The surface that this antibody covers on a mycobacterial nuclear transport factor 2 family protein is a strongly acidic patch with a few greasy spots. A loop supplies most of the negative charge, neighbouring strands add a tryptophan and some small hydrophobic residues, and the end of a helix forms one edge. Every structure and outcome described here is a computed estimate, and only experiments could confirm the binding effects.

Target sequence: MTLDLRHIASMFYDAVAGGDVPALREVVSSSFAEDAWLRRPESLPGGGVCDGRDHILAFMEKAVGKVPLVVRAIDVNGAGTEAYAHIEITLGETSTSALEWWSYAGGQVVSVKAFYWDTAAMVGAG
Starting antibody, heavy and light variable domains: VH: EVQLVESGGGLVQPGGSLRLSCAASGFAISEYIMHWVRQAPGKGLEWVAYINTDDGGTDYADSVKGRFTISADTSKNTAYLQMNSLRAEDTAVYYCSRNRRETGKRFLLKYWGQGTLVTVSS VL: DIQMTQSPSSLSASVGDRVTITCRASQAIDDKLAWYQQKPGKAPKLLIYAADILKSGVPSRFSGSGSGTDFTLTISSLQPEDFATYYCQSYYNGATFGQGTKVEIK

Computed backbone of the complex, before any changes:
């Protein structure tokens, strides 16, 4: 396995921002654990836990190309097992910064957790 | 590749004891919640017990509470089910399974071993 | 405790038939419902989870629907290899199985 966590997260965000469904499917299928999970705030439309790689992909395919996203930084710990992505995300005309916490083990992404600076504003937008 | 291999089943008389083992490979049980699920001949599936290998937390189905003890040895990557005071009703194939700890008590059981048969007969 | 009631208990159908199996939870479980297939002498195999998400590698003739308390597994065109017993499972809080539905091929 030659892909590290920084590269995987970068490919993921590039696919989402570019509306590239085939690229998204490839990075999730090849780099996420089968039992990986993704969590967004429960209060958001579609929030809560996607439990499993298949669920993550089904959820993300609905989002690709519909949510403008800019990556400001990706910081990876020294062991390459945790990444913190600072992104800007826009729903409709409402924008907020967010942090997404990636965990990586056994050569695969095991979890992604989303934390929005202004979750209340995003509830109305979405 | 994730594998779960159950062993230790056999014929035992009512009131007897038996210890089942679930040897895991392809993952570390220290990262998971381990489960036992059983199926009596010709009957449906019944969840039996879990152990959270992080904090040692356990719970049991009412039908086995006080008689069965689930445990784990993370150094051997193996979960166990100690079954005491066995009854004819405990006759079943016993399966081992797992779920990822981070999903809490949402016990989606994606991986199953082949099972080991326990027969309790006088 | 969540109880799962599955129906019918058994059915017979011909190859090519559309088969529908239902599962009812004793309380709302959102979409936290799984379907398993079990063939004689084998461990259960996960088909569907989150009510309608098909597990990778499962044939597309299988589908699931429902939320809350009422759930359905559908096999759109029954094949000979679909002879099996099917179980629903709530995973909303813990693991609770339905009683099973045996599907027999005529």
């Amino acid at each position: 396995m030659t892909l590290d966590l920084r590269h995987i997260a970068s490919m993921f965000y590039d696919a989402v921002a570019g509306g590239d469904v085939p690229a998204l499917r490839e990075v999730v299928s090849s780099s996420f654990a089968e039992d990986a999970w993704l969590r967004r705030p429960e209060s958001l439309p579609g929030g809560g836990v996607c439990d499993g790689r298949d669920h993550i992909l089904a959820f993300m395919e609905k989002a690709v190309g519909k949510v403008p996203l800019v990556v400001r930084a990706i910081d990876v710990n020294g062991a390459g097992t945790e990444a913190y992505a600072h992104i800007e995300i826009t729903l409709g005309e409402t924008s907020t910064s967010a942090l997404e916490w990636w965990s990586y083990a056994g050569g695969q992404v095991v979890s992604v957790k989303a934390f929005y600076w202004d979750t209340a504003a995003m509830v109305g937008a979405g | 590749e994730v594998q779960l291999v159950e062993s230790g089943g056999g014929l035992v008389q009512p009131g007897g004891s038996l210890r089942l083992s679930c040897a895991a490979s392809g993952f570390a049980i220290s990262e998971y919640i381990m489960h036992w699920v059983r199926q009596a001949p010709g009957k449906g599936l019944e969840w039996v017990a879990y152990i959270n290998t992080d904090d040692g937390g356990t719970d049991y189905a009412d039908s086995v509470k006080g008689r069965f003890t689930i445990s784990a040895d993370t150094s051997k990557n193996t979960a166990y089910l100690q079954m005491n005071s066995l009854r004819a009703e405990d006759t079943a194939v016993y399966y081992c399974s797992r779920n990822r700890r981070e999903t809490g008590k949402r016990f989606l059981l994606k991986y199953w071993g082949q099972g080991t048969l326990v027969t309790v007969s006088s | 405790d969540i109880q799962m009631t599955q129906s019918p208990s058994s059915l017979s159908a011909s190859v090519g038939d559309r088969v529908t199996i239902t599962c009812r939870a004793s309380q709302a479980i959102d979409d936290k419902l799984a379907w398993y297939q079990q063939k004689p002498g084998k461990a259960p195999k996960l088909l569907i989870y989150a009510a309608d998400i098909l597990k990778s590698g499962v044939p597309s003739r299988f589908s699931g629907s429902g939320s809350g308390t009422d759930f359905t597994l559908t096999i759109s065109s029954l094949q000979p290899e679909d002879f099996a017993t099917y179980y629903c499972q709530s995973y909303y809080n813990g693991a609770t199985f339905g009683q099973g539905t045996k599907v027999e091929i005529k």

Residues are numbered sequentially along each chain, not by an antibody numbering scheme. On the target, E34 and D35 lie in the loop, W37, V49, D51 and V110 in strands, and D54, H55 and A58 in the helix. In the starting model the heavy chain's third CDR loop faces the acidic loop and the strands: heavy R98 and R100 form salt bridges with target D35, and heavy Y111 hydrogen-bonds to target E34. The light chain's second CDR loop covers the helix, with light K55 reaching back to form a salt bridge with E34. This starting antibody is the first parent sequence.

The first variant carries the edit E102->Y in the heavy chain's third CDR loop. In the parent sequence, heavy E102 rests against target W37. The variant is predicted to bind worse, so the parent sequence stays as it was. The model finds no dependable placement for Y102, so there are no new contacts to read. Tyrosine is much bulkier than glutamate, and a plausible inference is that the extra size is hard to fit beside W37.

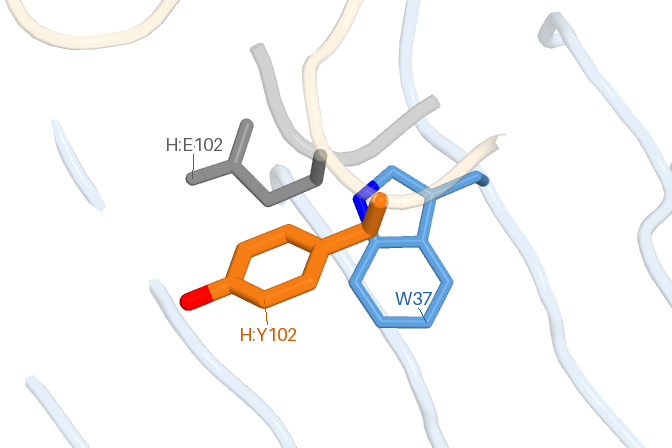
Heavy E102->Y, with the old side chain in gray, the new one in orange and target W37 in blue. The close-ups each come from a single predicted structure, whose polar contacts are dashed; a bond that most other predictions lack is treated as absent in the text.

On the light chain, the next edit is I53->K, in the second CDR loop. Light I53 lies against target D54 and H55, a hydrophobic side chain on the edge of the helix. This edit is predicted to be damaging, and the parent sequence is kept. The lysine has no reliable position in the model. Its positive charge might have been expected to suit D54, but the likely cost is the loss of a compact, nonpolar side chain from this spot.

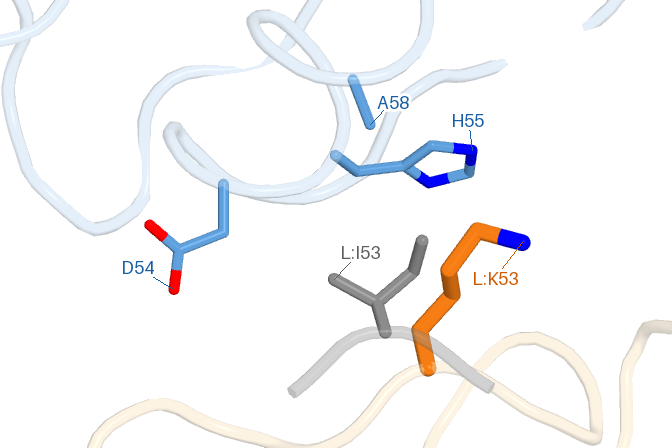
Light I53->K beside target D54, H55 and A58.

Two edits then come together in the heavy chain's third CDR loop: R98->Q and R100->Q. Both arginines form salt bridges with target D35, and R100 also lies against V110. The double variant is predicted to bind worse and is not carried forward. Neither glutamine is placed reliably. Glutamine is polar but uncharged, so neither can replace a salt bridge to D35, which probably accounts for at least part of the loss. Since the edits were made together, the damage cannot be assigned to one or the other.

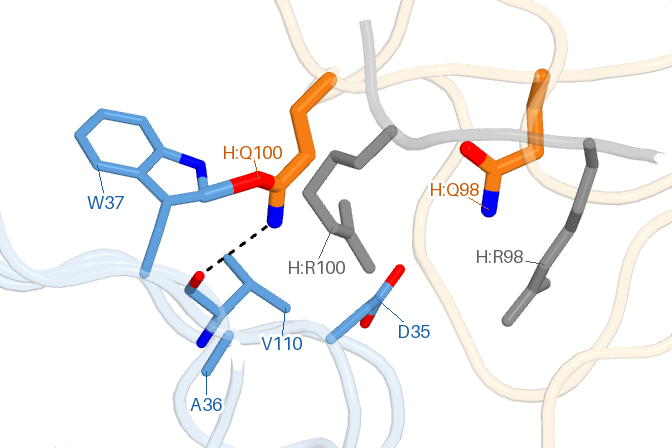
Heavy R98->Q and R100->Q, with target D35, A36, W37 and V110.

Light position 53 returns with I53->R. The parent residue is still the isoleucine that contacts target D54 and H55. The variant is predicted to bind worse, and the parent sequence remains unchanged. Again the new side chain has no trustworthy pose. Arginine is longer than lysine and also positively charged, so the two results together suggest that charge near D54 does not make up for the missing hydrophobic contact.

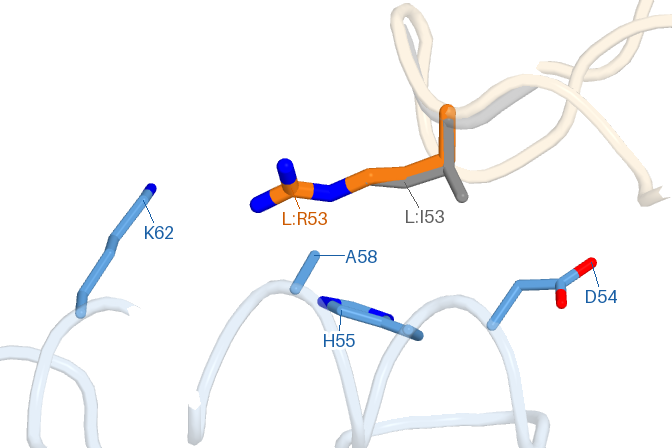
Light I53->R laid onto the parent's pose, near target D54, H55, A58 and K62.

The following variant pairs heavy E102->D with light Y49->L. Heavy E102 contacts target W37, while light Y49, a framework residue, lies over D54 and H55 and hydrogen-bonds to the backbone of H55. Together the edits are predicted to be advantageous, and the double variant becomes the new parent sequence. Heavy D102 keeps its contact with W37, and its backbone gains a hydrogen bond to R39. Light L49 keeps only the contact with H55. Elsewhere, heavy R106 now touches V49 and heavy K110 touches E34. The shorter aspartate and the nonpolar leucine both appear compatible with the surface, but the pair does not show which edit brings the gain.

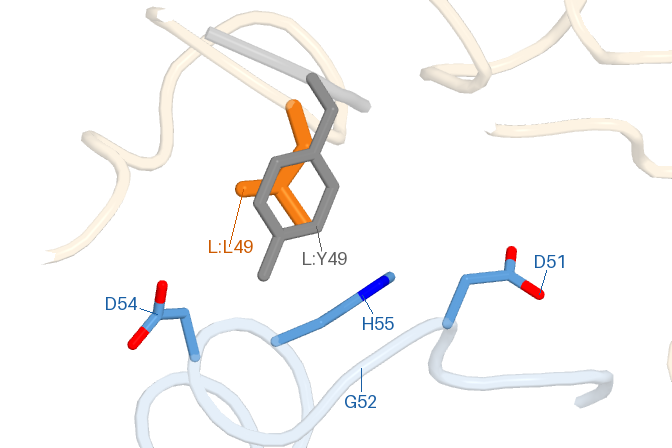
Light Y49->L, one of the two edits in this variant, with target D51, G52, D54 and H55.

Light L54->F comes next, directly beside I53 in sequence. Light L54 only grazes target D54. The edit is predicted to be damaging, and the parent sequence stands. Phenylalanine is not placed with any certainty, and so slight an original contact does not explain the loss. The larger aromatic ring may disturb the loop around it, but that is only a possibility.

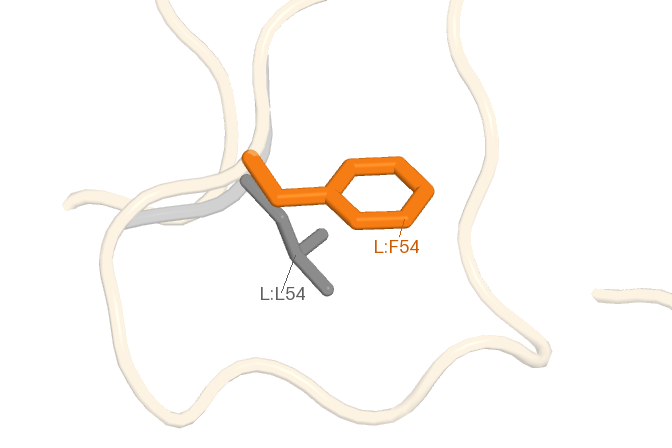
Light L54->F, with no target residue close enough to be drawn.

In the light chain's first CDR loop, the edit D31->K turns a negative side chain into a positive one. Light D31 comes only marginally close to target H55. The variant is predicted to bind much worse, so it is set aside. No dependable pose is found for K31. Histidine can itself carry positive charge, so a lysine nearby could be unfavourable, yet the faint parent contact leaves a loss of this size largely unexplained.

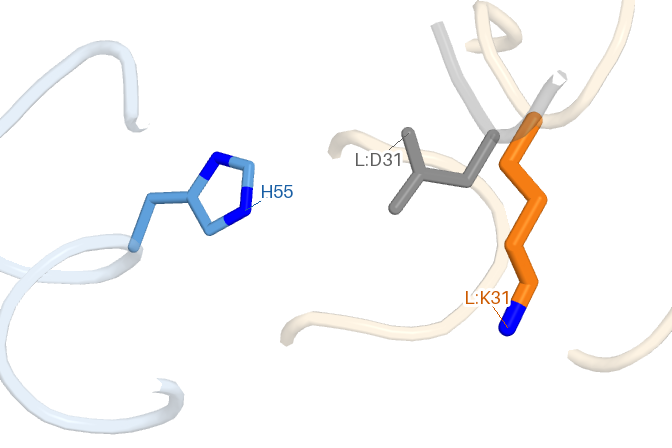
Light D31->K near target H55.

Light S56->A removes a hydroxyl group from the second CDR loop. In the parent sequence, light S56 hydrogen-bonds to target D54 through both its backbone and its side chain. The edit is predicted to be tolerated, with binding about the same, and the parent sequence is retained. The backbone of A56 still bonds to D54, although heavy K110 loses its contacts with E34 in this model. The side-chain hydrogen bond therefore seems to contribute little.

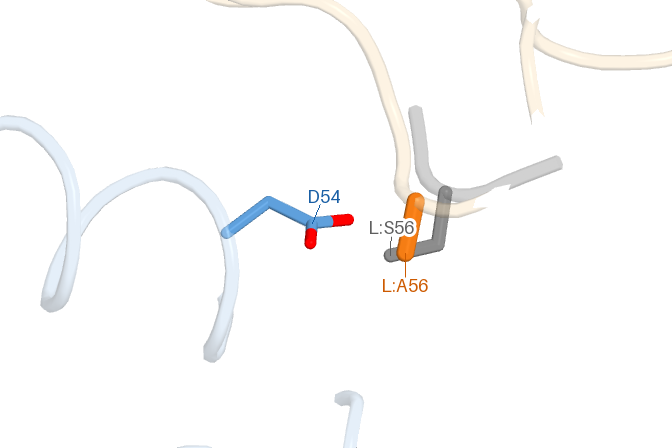
Light S56->A beside target D54.

Heavy R100->Y exchanges a long, charged side chain for an aromatic one. In the current parent, heavy R100 forms a salt bridge with target D35, hydrogen-bonds to that residue's backbone, and lies against D35, W37 and V110. The variant is predicted to be severely damaging and is dropped. Y100 has no clear position in the model. Tyrosine could in principle contact W37 and V110, but it has no positive charge to offer D35, and that is the likeliest reason for the loss.

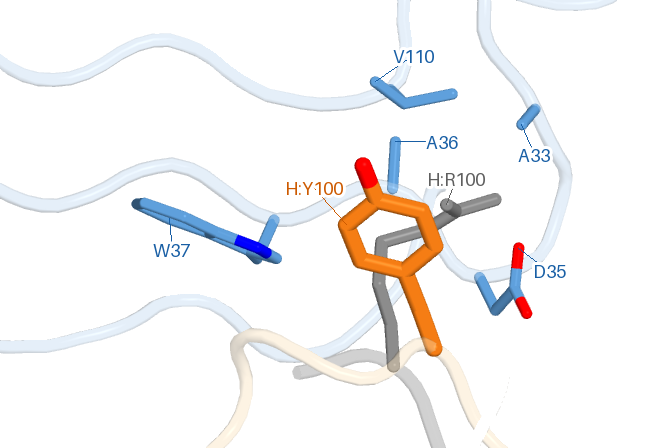
Heavy R100->Y among target A33, D35, A36, W37 and V110.

Near the end of the same loop, the next edit is K110->R, which keeps the positive charge. Heavy K110 forms a salt bridge with target E34, contacts it closely and hydrogen-bonds to its backbone. The variant is predicted to bind much better and becomes the parent sequence. R110 keeps the salt bridge with E34, lies against D35 and hydrogen-bonds to the backbone of D51. Some contacts made by heavy R100, heavy T103 and light L49 disappear. Arginine's larger polar head, able to engage several partners at once, probably helps here.

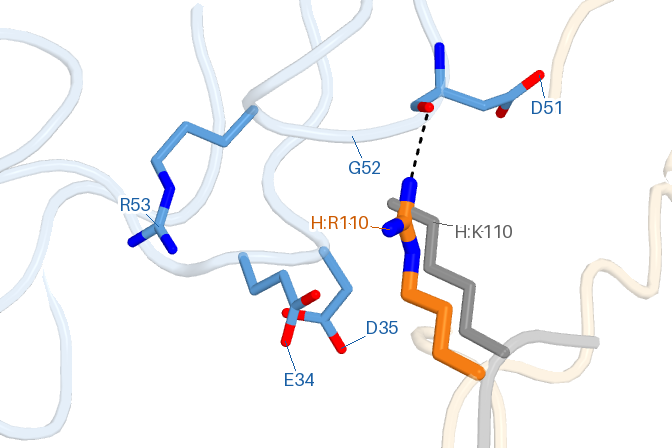
Heavy K110->R with target E34, D35, D51, G52 and R53.

Heavy S30->D lies in the first CDR loop of the heavy chain, where S30 has no steady contact with the target. The edit is predicted to make next to no difference, and the parent sequence is kept. D30 has no steady contact either, which fits a position outside the working interface.

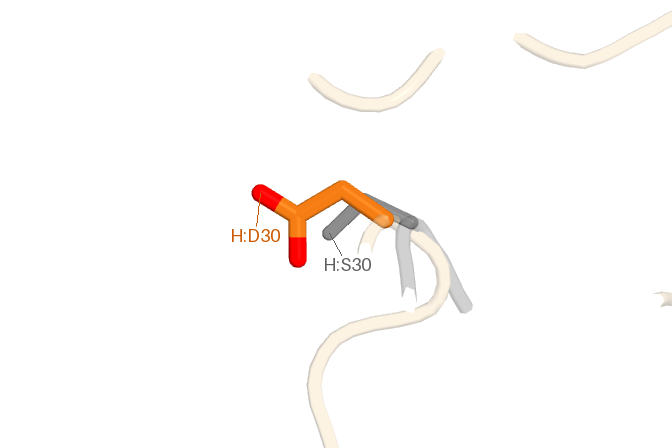
Heavy S30->D, with no target residue close enough to be drawn.

Heavy position 110 is edited again, now R110->H. The parent arginine holds the salt bridge with target E34, the contact with D35 and the hydrogen bond to the backbone of D51. This variant is predicted to bind better still, and it takes over as the parent sequence. H110 hydrogen-bonds to the backbone of E34 and lies against E34 and D35. Around it, heavy E31 now touches A105, heavy R100 touches W37, and the backbone of heavy R101 bonds to W37, while R100 gives up its salt bridge with D35. Histidine is smaller than arginine and still polar, so it may fit more closely against the acidic loop, though the mixed gains and losses do not settle the matter.

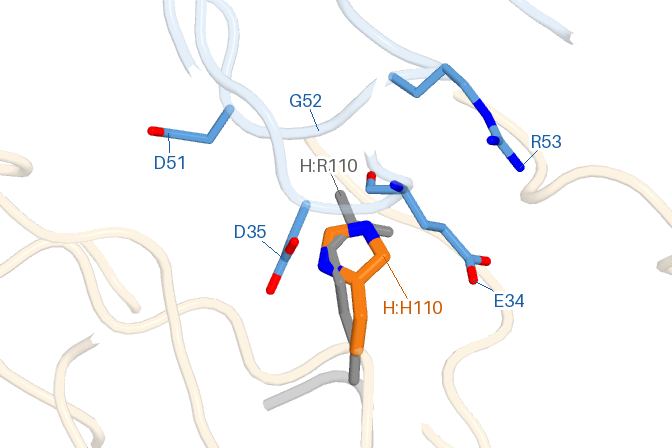
Heavy R110->H with target E34, D35, D51, G52 and R53.

Heavy R100->D reverses the charge at a position seen twice before. In the present parent, heavy R100 lies against target W37 and V110. The variant is predicted to bind far worse, and the parent sequence is unchanged. D100 is not reliably placed. A short, negative side chain loses arginine's reach and would probably be repelled by the acidic surface around D35.

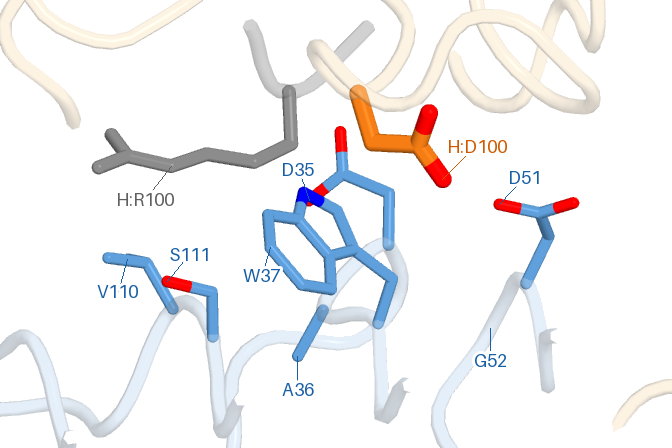
Heavy R100->D laid onto the parent's pose, near target D35, A36, W37, D51, G52, V110 and S111.

Light I53->A keeps a nonpolar residue but removes most of its bulk. Light I53 now contacts target D54, H55 and A58. The edit is predicted to be highly damaging, and the parent sequence stays in place. A53 merely grazes the same three residues. Heavy R100 regains its salt bridge with D35, but heavy E31 loses A105 and heavy H110 loses its hydrogen bond to E34. The simplest inference is that alanine is too small to fill the space isoleucine occupies.

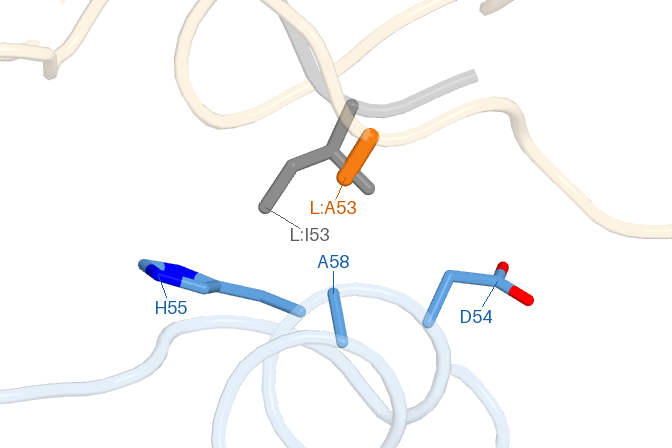
Light I53->A beside target D54, H55 and A58.

The best design overall is therefore the parent sequence that carries heavy E102->D, heavy K110->H and light Y49->L. Its binding is predicted to be much better than that of the starting antibody.

Final antibody, heavy and light variable domains: VH: EVQLVESGGGLVQPGGSLRLSCAASGFAISEYIMHWVRQAPGKGLEWVAYINTDDGGTDYADSVKGRFTISADTSKNTAYLQMNSLRAEDTAVYYCSRNRRDTGKRFLLHYWGQGTLVTVSS VL: DIQMTQSPSSLSASVGDRVTITCRASQAIDDKLAWYQQKPGKAPKLLILAADILKSGVPSRFSGSGSGTDFTLTISSLQPEDFATYYCQSYYNGATFGQGTKVEIK

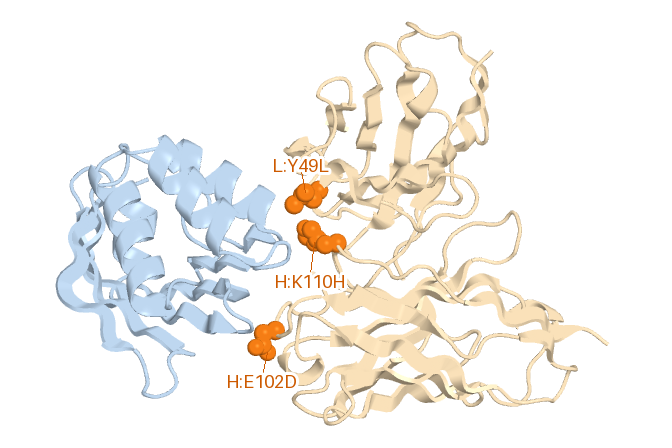
The whole final complex, with the target in pale blue, the binder in pale orange and the side chains that differ from the start shown as orange spheres.

For this target, the predictions favor a binder that meets the acidic loop with basic or polar side chains and the helix with a well-filled hydrophobic contact. Heavy position 100 calls for arginine: tyrosine and aspartate are each predicted to be very costly, and glutamine fails too, though only alongside the edit at 98. Heavy R98, with its salt bridge to D35, looks worth keeping but was never tested alone. Heavy position 110, facing E34 and D35, improves from lysine to arginine to histidine, so a side chain that can hydrogen-bond there matters more than a full positive charge. Light position 53 needs isoleucine's nonpolar bulk against D54, H55 and A58, since lysine, arginine and alanine all lose.

Heavy position 102 disfavors tyrosine and accepts aspartate, and light position 49 accepts leucine, but those two substitutions were only tried together, so their separate worth is unknown. Light D31 and L54 are best left alone, even though their contacts do not explain why. Light position 56 and heavy position 30 tolerate the changes tried, which makes them poor places to look for large gains. Above all, the predictions advise against putting negative charge at heavy position 100, and against trading the isoleucine at light position 53 for charge or for a smaller side chain.